# Nanobody mutants against a ToxN/AbiQ family toxin

Target, a type III toxin-antitoxin system ToxN/AbiQ family toxin from Clostridia (possibly one domain of it): MKIAFYNVDLDYIDYLKKFESAHRGFTRVPNVQYRSGNNKFFYGTVLNIQRIDYFVPISSKQHNREDDIQIKPKNDKYCKEYATLRFVYMLPIPHQCITMLNISEISNNIQKERVRKEFAYCWKFKT

Starting nanobody, numbered sequentially along the chain: QVQLVESGGGSVQAGGSLRLSCAASGTTSSIFAMGWFRQAPGKEREGVAALEVKDGDTYYADSVKGRFTVSLDNAKNTVYLQMNSLKPEDTALYYCAAELPKPFIPPIFSEFDYWGQGTQVTVSA

A model of the two together, with the target as the first chain:
Amino acid sequence: MKIAFYNVDLDYIDYLKKFESAHRGFTRVPNVQYRSGNNKFFYGTVLNIQRIDYFVPISSKQHNREDDIQIKPKNDKYCKEYATLRFVYMLPIPHQCITMLNISEISNNIQKERVRKEFAYCWKFKT
Amino acid sequence: QVQLVESGGGSVQAGGSLRLSCAASGTTSSIFAMGWFRQAPGKEREGVAALEVKDGDTYYADSVKGRFTVSLDNAKNTVYLQMNSLKPEDTALYYCAAELPKPFIPPIFSEFDYWGQGTQVTVSA
Repeated sequence: MKIAFYNVDLDYIDYLKKFESAHRGFTRVPNVQYRSGNNKFFYGTVLNIQRIDYFVPISSKQHNREDDIQIKPKNDKYCKEYATLRFVYMLPIPHQCITMLNISEISNNIQKERVRKEFAYCWKFKT
Repeated sequence: QVQLVESGGGSVQAGGSLRLSCAASGTTSSIFAMGWFRQAPGKEREGVAALEVKDGDTYYADSVKGRFTVSLDNAKNTVYLQMNSLKPEDTALYYCAAELPKPFIPPIFSEFDYWGQGTQVTVSA
């Protein structure tokens, strides 16, 4: 799989949530939609275990766990409004349930520039 | 290396409240999450609520959302379950559990590692 940002099939996420709730009682599968209804992107692939690819959700919330990567604007390491790569919530996603994001096709120019900057930051961690 | 001791169980009438406590001891500094599970007679054990220690994120079973609240006192290494608006269906043996961090294992595949002995909650009609 090419290292990129991806959109995930929402039916697959719903399946995972229902599967975990049925077996555990509650779910820790992350929410993958913003309150606006737009989908959160995934970064990957970050891991391949037994031929299964893993993808990391990008959260708009600030988190500072040891295994989080904070996507901060260049030259502003004190920024308090940053997105987060949440490695603890990485998911195995079948290739038929994931679609590469084409950043140039994003219609909202403000969102397009933000996503470009986020991807450039994440590119530094491709290994 | 983690010991968990529950307390606060008992009998209450429907609509009442109880607060369960779970004191953690031993090597507690590395705990990723703490939670509450319950098992009624003839049923499988089910997760009720959980809390991530560092970020404070909480998770609830649908059957208890809006009625139960999980919280943590870091100074006492104690997790609580505030149970309000109790129903007869909440009658069960309630277990505290703790989860260690497991690198590269997503929470959906991770199990809780340490368990308490359980405390009985009985809700009468």

All structures and binding effects here are predicted, not measured, and may be mistaken.

## CDR3 and the target's Val88 and Tyr89

F32L/F104G/P107Y is predicted to stabilize the complex and becomes the running best. In CDR3, Pro107 lies against the target's Arg28, Val88 and Tyr89. Tyr107 keeps that packing and adds hydrogen bonds to the target's Arg65 and, backbone to backbone, to Val88. Tyrosine has a backbone NH that proline lacks, which may help, though the mutations are not tested separately. Leu32 in CDR1 keeps the target's Arg65 but lets go of Val88, and Gly104 gives up the contact with the target's Leu47.

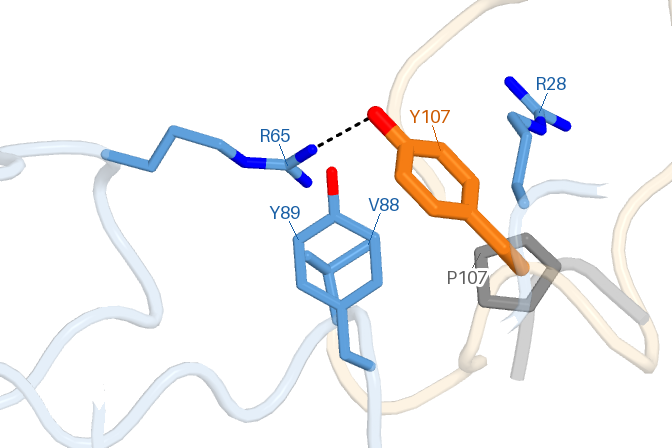
P107Y beside Arg28, Arg65, Val88 and Tyr89, with the old side chain in gray, the new one in orange and target residues in blue. Only one of the repeated predictions is pictured each time, with dashes for its possible hydrogen bonds; the text follows the consensus of the predictions, so the two can differ.

A50S/K54D/Y107R comes out level in the prediction, so the running best stays. Arg107 retains the packing but loses tyrosine's hydrogen bonds to the target's Arg65 and Val88, and brings a positive charge close to Arg28. In CDR2, Asp54 forms salt bridges with the target's Arg65 and Arg86, while Ser50 rests on the target's Phe26 as alanine does. Gains and losses may cancel, although a shift in the pose clouds the comparison.

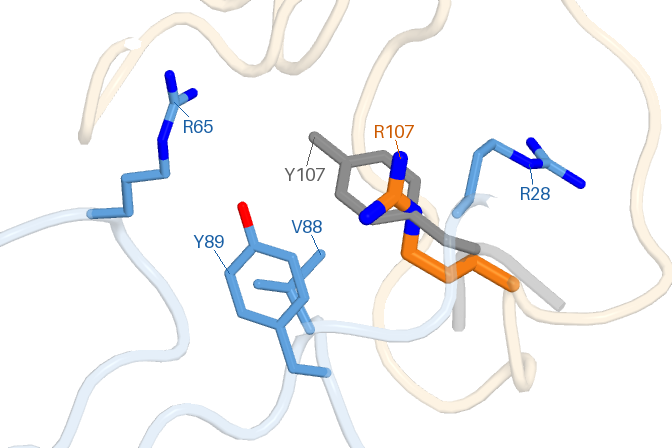
Y107R with the target's Arg28, Arg65, Val88 and Tyr89.

L32F/K54E/Y107P is a poorer predicted binder than the running best and is dropped. Glu54 trades lysine's hydrogen bond to the backbone of the target's Asn64 for a salt bridge with Arg65, and Phe32 regains the target's Val88. Pro107, however, lacks the tyrosine's hydrogen bonds to Arg65 and Val88, and the binder's Phe109 leaves the target's Tyr54. This suggests that the tyrosine is worth having.

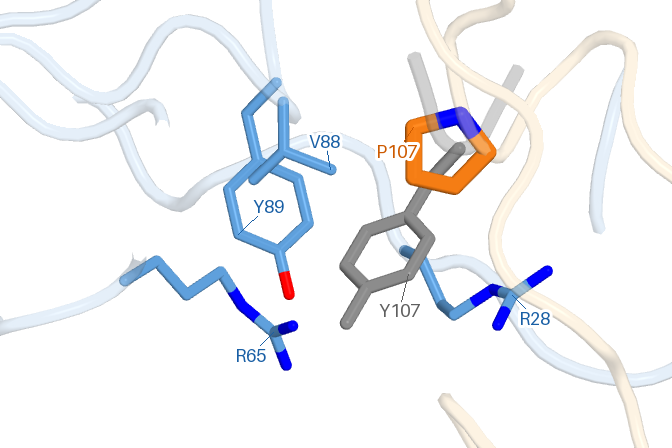
Y107P with the target's Arg28, Arg65, Val88 and Tyr89.

## The target's Tyr54 and Arg65

L32I/F109W comes out ahead in the prediction and is carried forward. Where the binder's Phe109 packs against the target's Tyr54, tryptophan, whose ring carries an NH, makes a hydrogen bond. Ile32 only grazes the target's Arg65, and the binder's Glu52 loses its hydrogen bond to the target's Tyr89. The new bond may contribute, but the contacts do not clearly explain the gain.

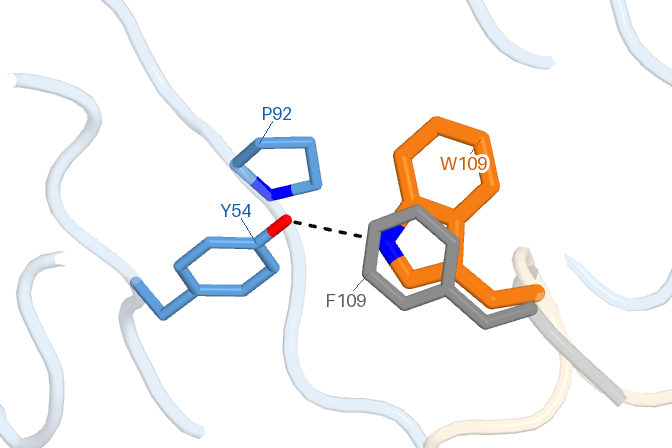
F109W with the target's Tyr54 and Pro92.

I32P/E52D/W109L is predicted to stabilize the complex further and takes over as the running best. Leu109 returns to plain packing on the target's Tyr54, so a hydrogen bond there appears dispensable. Pro32 stays at the fringe of the target's Arg65, and the shorter Asp52 keeps the salt bridge that Glu52 by now makes with that arginine. Nearby, the binder's Lys54 and Asp55 settle against Arg65 and its Asp57 bonds to the target's Tyr89, though Lys54 releases the target's Asn64. A closer CDR2 fit could account for the improvement.

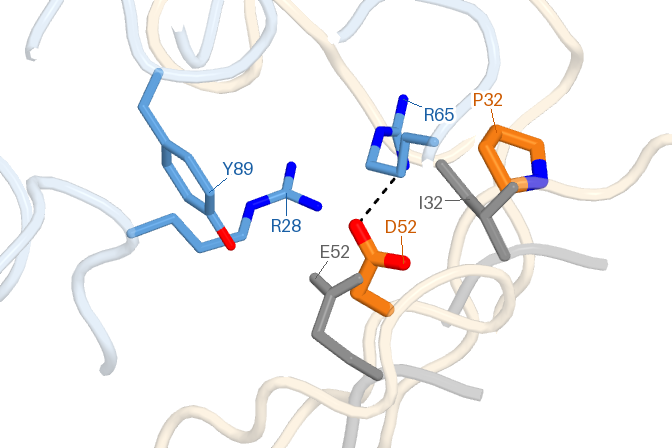
E52D and I32P with the target's Arg28, Arg65 and Tyr89.

## Around the target's Phe26, Arg28 and Pro92

A50T/Y59T/Y107N falls far behind in the prediction and is not kept. In the running best, CDR2's Tyr59 packs against the target's Phe26, Arg28 and Tyr89 and hydrogen-bonds to Tyr89. Threonine and asparagine are much smaller than the tyrosines they replace, and Thr50 adds a branch beside the target's Phe26. No reliable pose emerges, so lost aromatic packing is only a plausible cause.

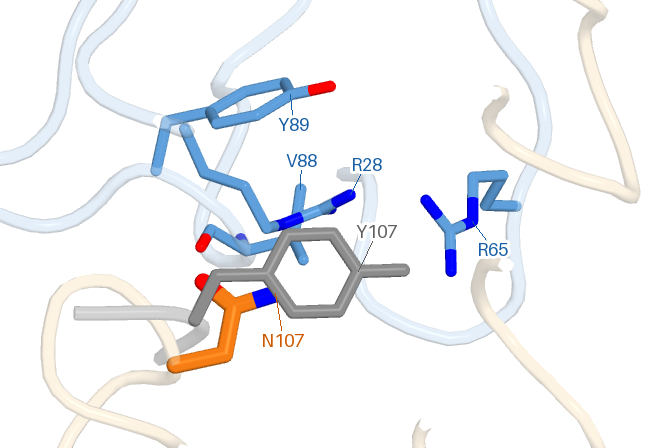
Y107N with the target's Arg28, Arg65, Val88 and Tyr89.

P32Q/I108V leaves predicted binding about the same, and the running best stands. Gln32 gains a hydrogen bond to the target's Arg65, while the binder's Asp55 stops packing there. Ile108 rests on the target's Leu16 and Pro92, whereas the shorter valine only brushes Pro92 and its surroundings. Either the effects offset each other or both positions have some latitude.

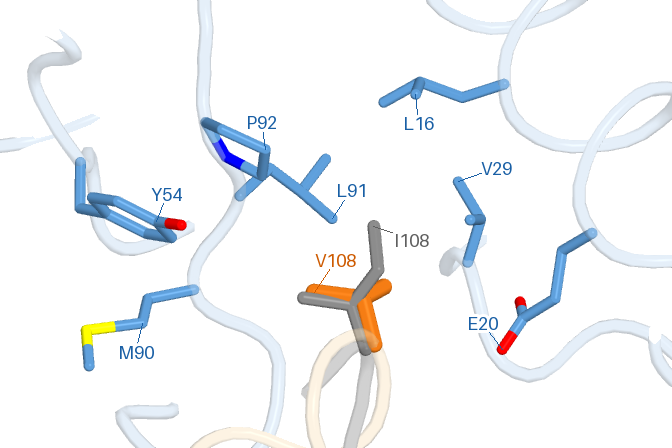
I108V among the target's Leu16, Glu20, Val29, Tyr54, Met90, Leu91 and Pro92.

D57E/Y107W/F112R is predicted to destabilize the complex severely and is discarded. The binder's Phe112 lies on the target's Phe26 and Arg28, where an arginine would face a like charge. Trp107 is bulkier than tyrosine and has no hydroxyl, and Glu57 lengthens the side chain that bonds to the target's Tyr89. The pose is too uncertain to tell which matters.

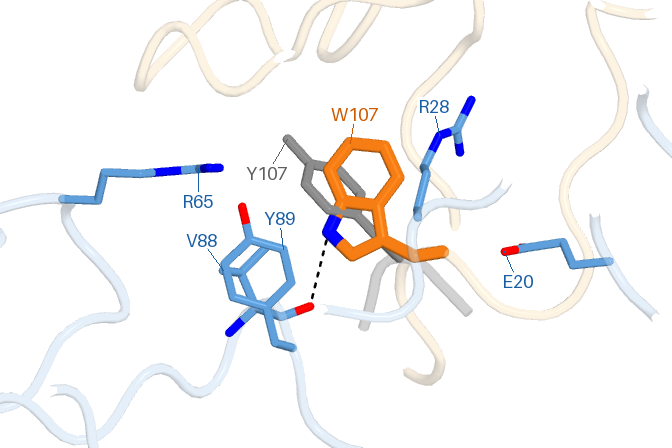
Y107W with the target's Glu20, Arg28, Arg65, Val88 and Tyr89.

## CDR2 and CDR3 across the target's Phe26, Tyr89 and Met90

D57E/Y59R/P106W is a far poorer predicted binder, so the running best is unchanged. Both CDR2 residues that hydrogen-bond to the target's Tyr89 are altered, and Arg59 would sit near the target's Arg28. Trp106 replaces a compact, rigid proline that rests on the target's Met90. Repulsion and crowding are both possible, but the model cannot place this mutant with confidence.

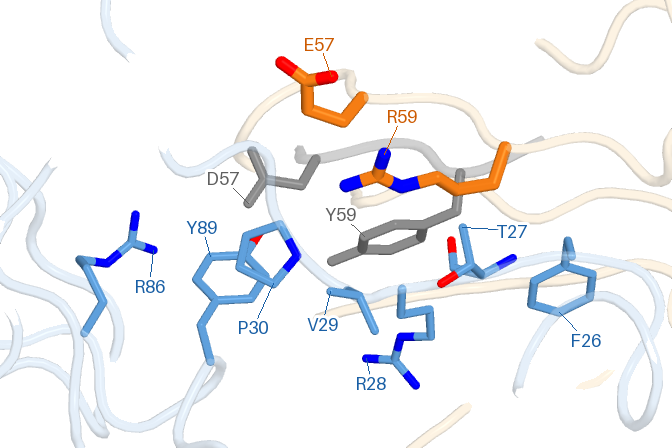
Y59R and D57E with the target's Phe26 to Pro30, Arg86 and Tyr89.

P32N/D55S/Y59R also lands far behind in the prediction and is set aside. The binder's Asp55 hydrogen-bonds to the target's His63 and pairs with Arg86, a salt bridge serine cannot make. With Arg59, that makes CDR2 more positive opposite an arginine-rich surface, which may be the problem. Asn32 changes a marginal contact, and again there is no dependable pose to inspect.

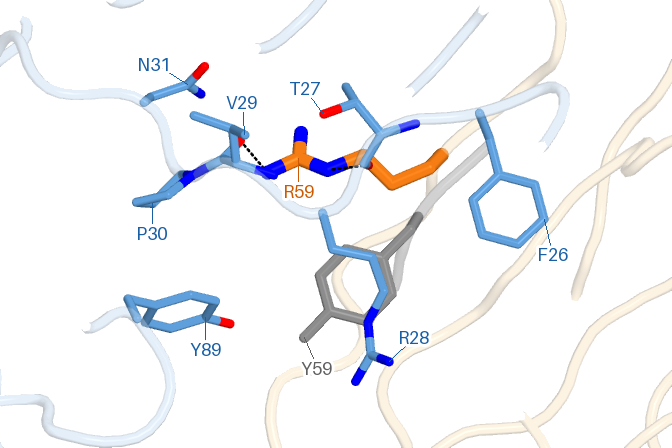
Y59R with the target's Phe26 to Asn31 and Tyr89.

Y59A/Y107N/L109Q is predicted to destabilize the complex greatly and goes no further. It removes both tyrosine rings that meet the target's Arg28 and Tyr89, and puts a polar amide where leucine packs on the target's Tyr54. The binding mode is unresolved, but the loss of so much nonpolar surface is a reasonable explanation.

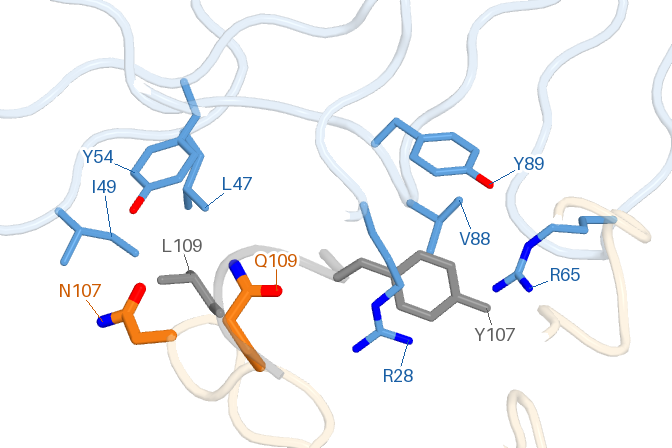
Y107N and L109Q, laid onto the running best's pose, with the target's Arg28, Leu47, Ile49, Tyr54, Arg65, Val88 and Tyr89.

A50R/Y59F is a much poorer predicted binder and is rejected. Phe59 keeps the ring but lacks the hydroxyl available to bond with the target's Tyr89. Arg50 puts a long, charged chain where a methyl group meets the target's Phe26, and may simply not fit. Without a trustworthy pose, the two effects cannot be separated.

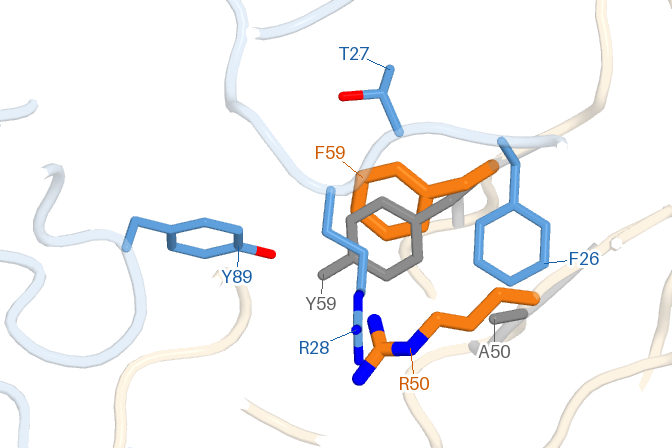
Y59F and A50R with the target's Phe26, Thr27, Arg28 and Tyr89.

Y59T/P106R comes out far behind in the prediction, leaving the running best in place. Threonine has a hydroxyl but probably too little reach to stand in for tyrosine across the target's Phe26, Arg28 and Tyr89. Arg106 brings charge and flexibility to the nonpolar contact with the target's Met90. This mutant has no well-defined placement either.

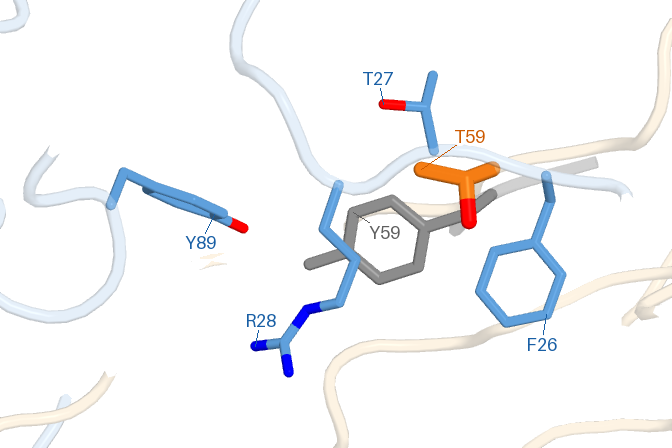
Y59T with the target's Phe26, Thr27, Arg28 and Tyr89.

D52W/P106M/F112W is predicted to destabilize the complex heavily and is not adopted. Trp52 cannot replace aspartate's salt bridge with the target's Arg65, while Met106 and Trp112 enlarge side chains already touching the target's Met90 and Phe26, respectively. No convincing pose is found, but the result suggests that extra hydrophobic bulk is not enough here.

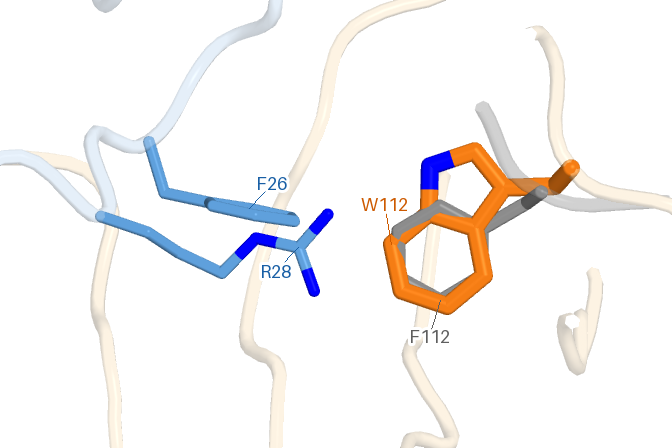
F112W, laid onto the running best's pose, with the target's Phe26 and Arg28.

## CDR3 along the target's Val88 to Pro92

Y59F/Y107Q/I108V is a far poorer predicted binder and is dropped. Phe59 still meets the target's Arg28 and Tyr89, but loses Phe26 and the hydrogen bond to Tyr89. Gln107 packs only on the target's Val88, without tyrosine's bonds to Arg65 and Val88, and Val108 makes only glancing contacts. Since I108V also appears in a mutant that ties, the tyrosine replacements are the likelier cause.

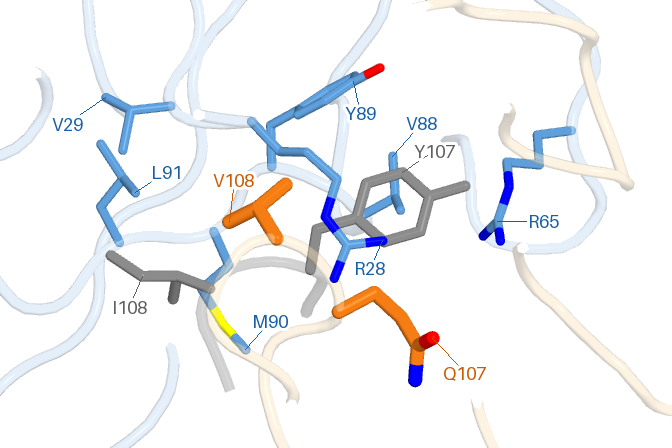
I108V and Y107Q with the target's Arg28, Val29, Arg65 and Val88 to Leu91.

D52Q/P106F/Y107S trails far behind in the prediction and is not kept. Gln52 reduces the salt bridge with the target's Arg65 to a hydrogen bond. Ser107 holds no lasting contact, and Phe106 lies on the target's Val88 instead of Met90. The binder's Ile108 leaves the target's Leu16 and Pro92, and its Leu109 leaves Tyr54. CDR3 appears to reseat, and new packing by its Ile105 on the target's Leu47 and Met90 does not seem to compensate.

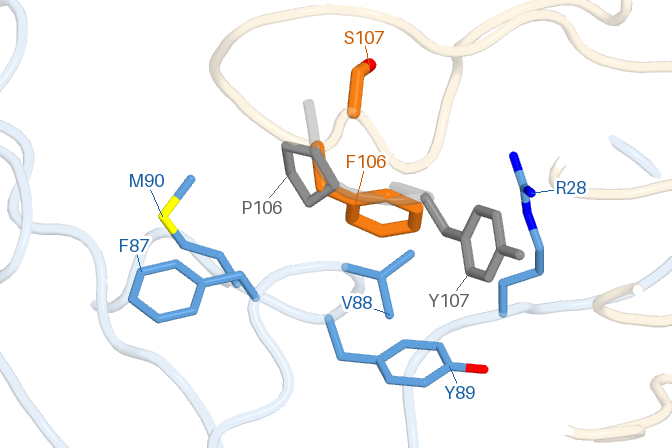
Y107S and P106F, with the old binder laid onto the new pose, beside the target's Arg28 and Phe87 to Met90.

## The whole interface

The best design overall carries F32P/E52D/F104G/P107Y/F109L relative to the start. It is a far better predicted binder, with a confidently modelled interface.

Its sequence: QVQLVESGGGSVQAGGSLRLSCAASGTTSSIPAMGWFRQAPGKEREGVAALDVKDGDTYYADSVKGRFTVSLDNAKNTVYLQMNSLKPEDTALYYCAAELPKPGIPYILSEFDYWGQGTQVTVSA

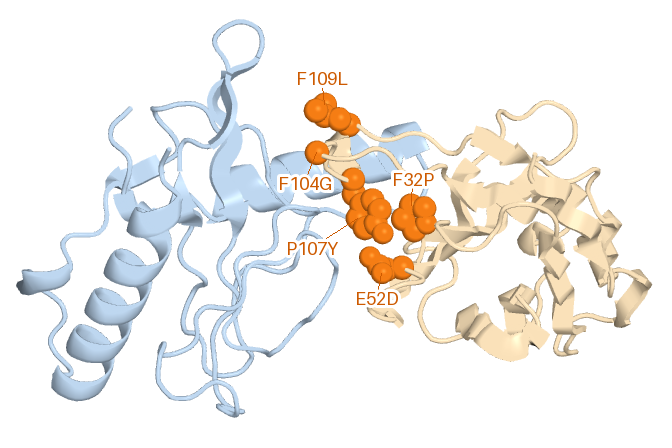
The final complex, with the target in pale blue, the binder in pale orange and side chains that differ from the start as orange spheres.

The predictions favor tyrosines at binder positions 59 and 107, both packing on the target's Arg28 and Tyr89 while making hydrogen bonds. Every mutant that replaces Tyr59 falls far behind, though each carries other mutations too. The target's Phe26 is best served here by small Ala50 and aromatic Phe37, Tyr59 and Phe112.

The target's arginines favor acidic partners: Asp52 for Arg65, Asp55 for Arg86 and Glu99 for Arg28. The binder's Asp57 adds a hydrogen bond to the target's Tyr89. In CDR3, modest nonpolar side chains fit, with Pro106 on the target's Met90, Ile108 on Leu16 and Pro92, and Leu109 on Tyr54. Binder position 32 appears tolerant, and the leading designs do without a side chain at 104.

The predictions argue against shrinking either tyrosine, adding bulk at binder positions 50, 106 or 112, removing CDR2's acidic groups, and placing positive charge near the target's Arg28. These cautions rest on combined mutations, many with uncertain poses.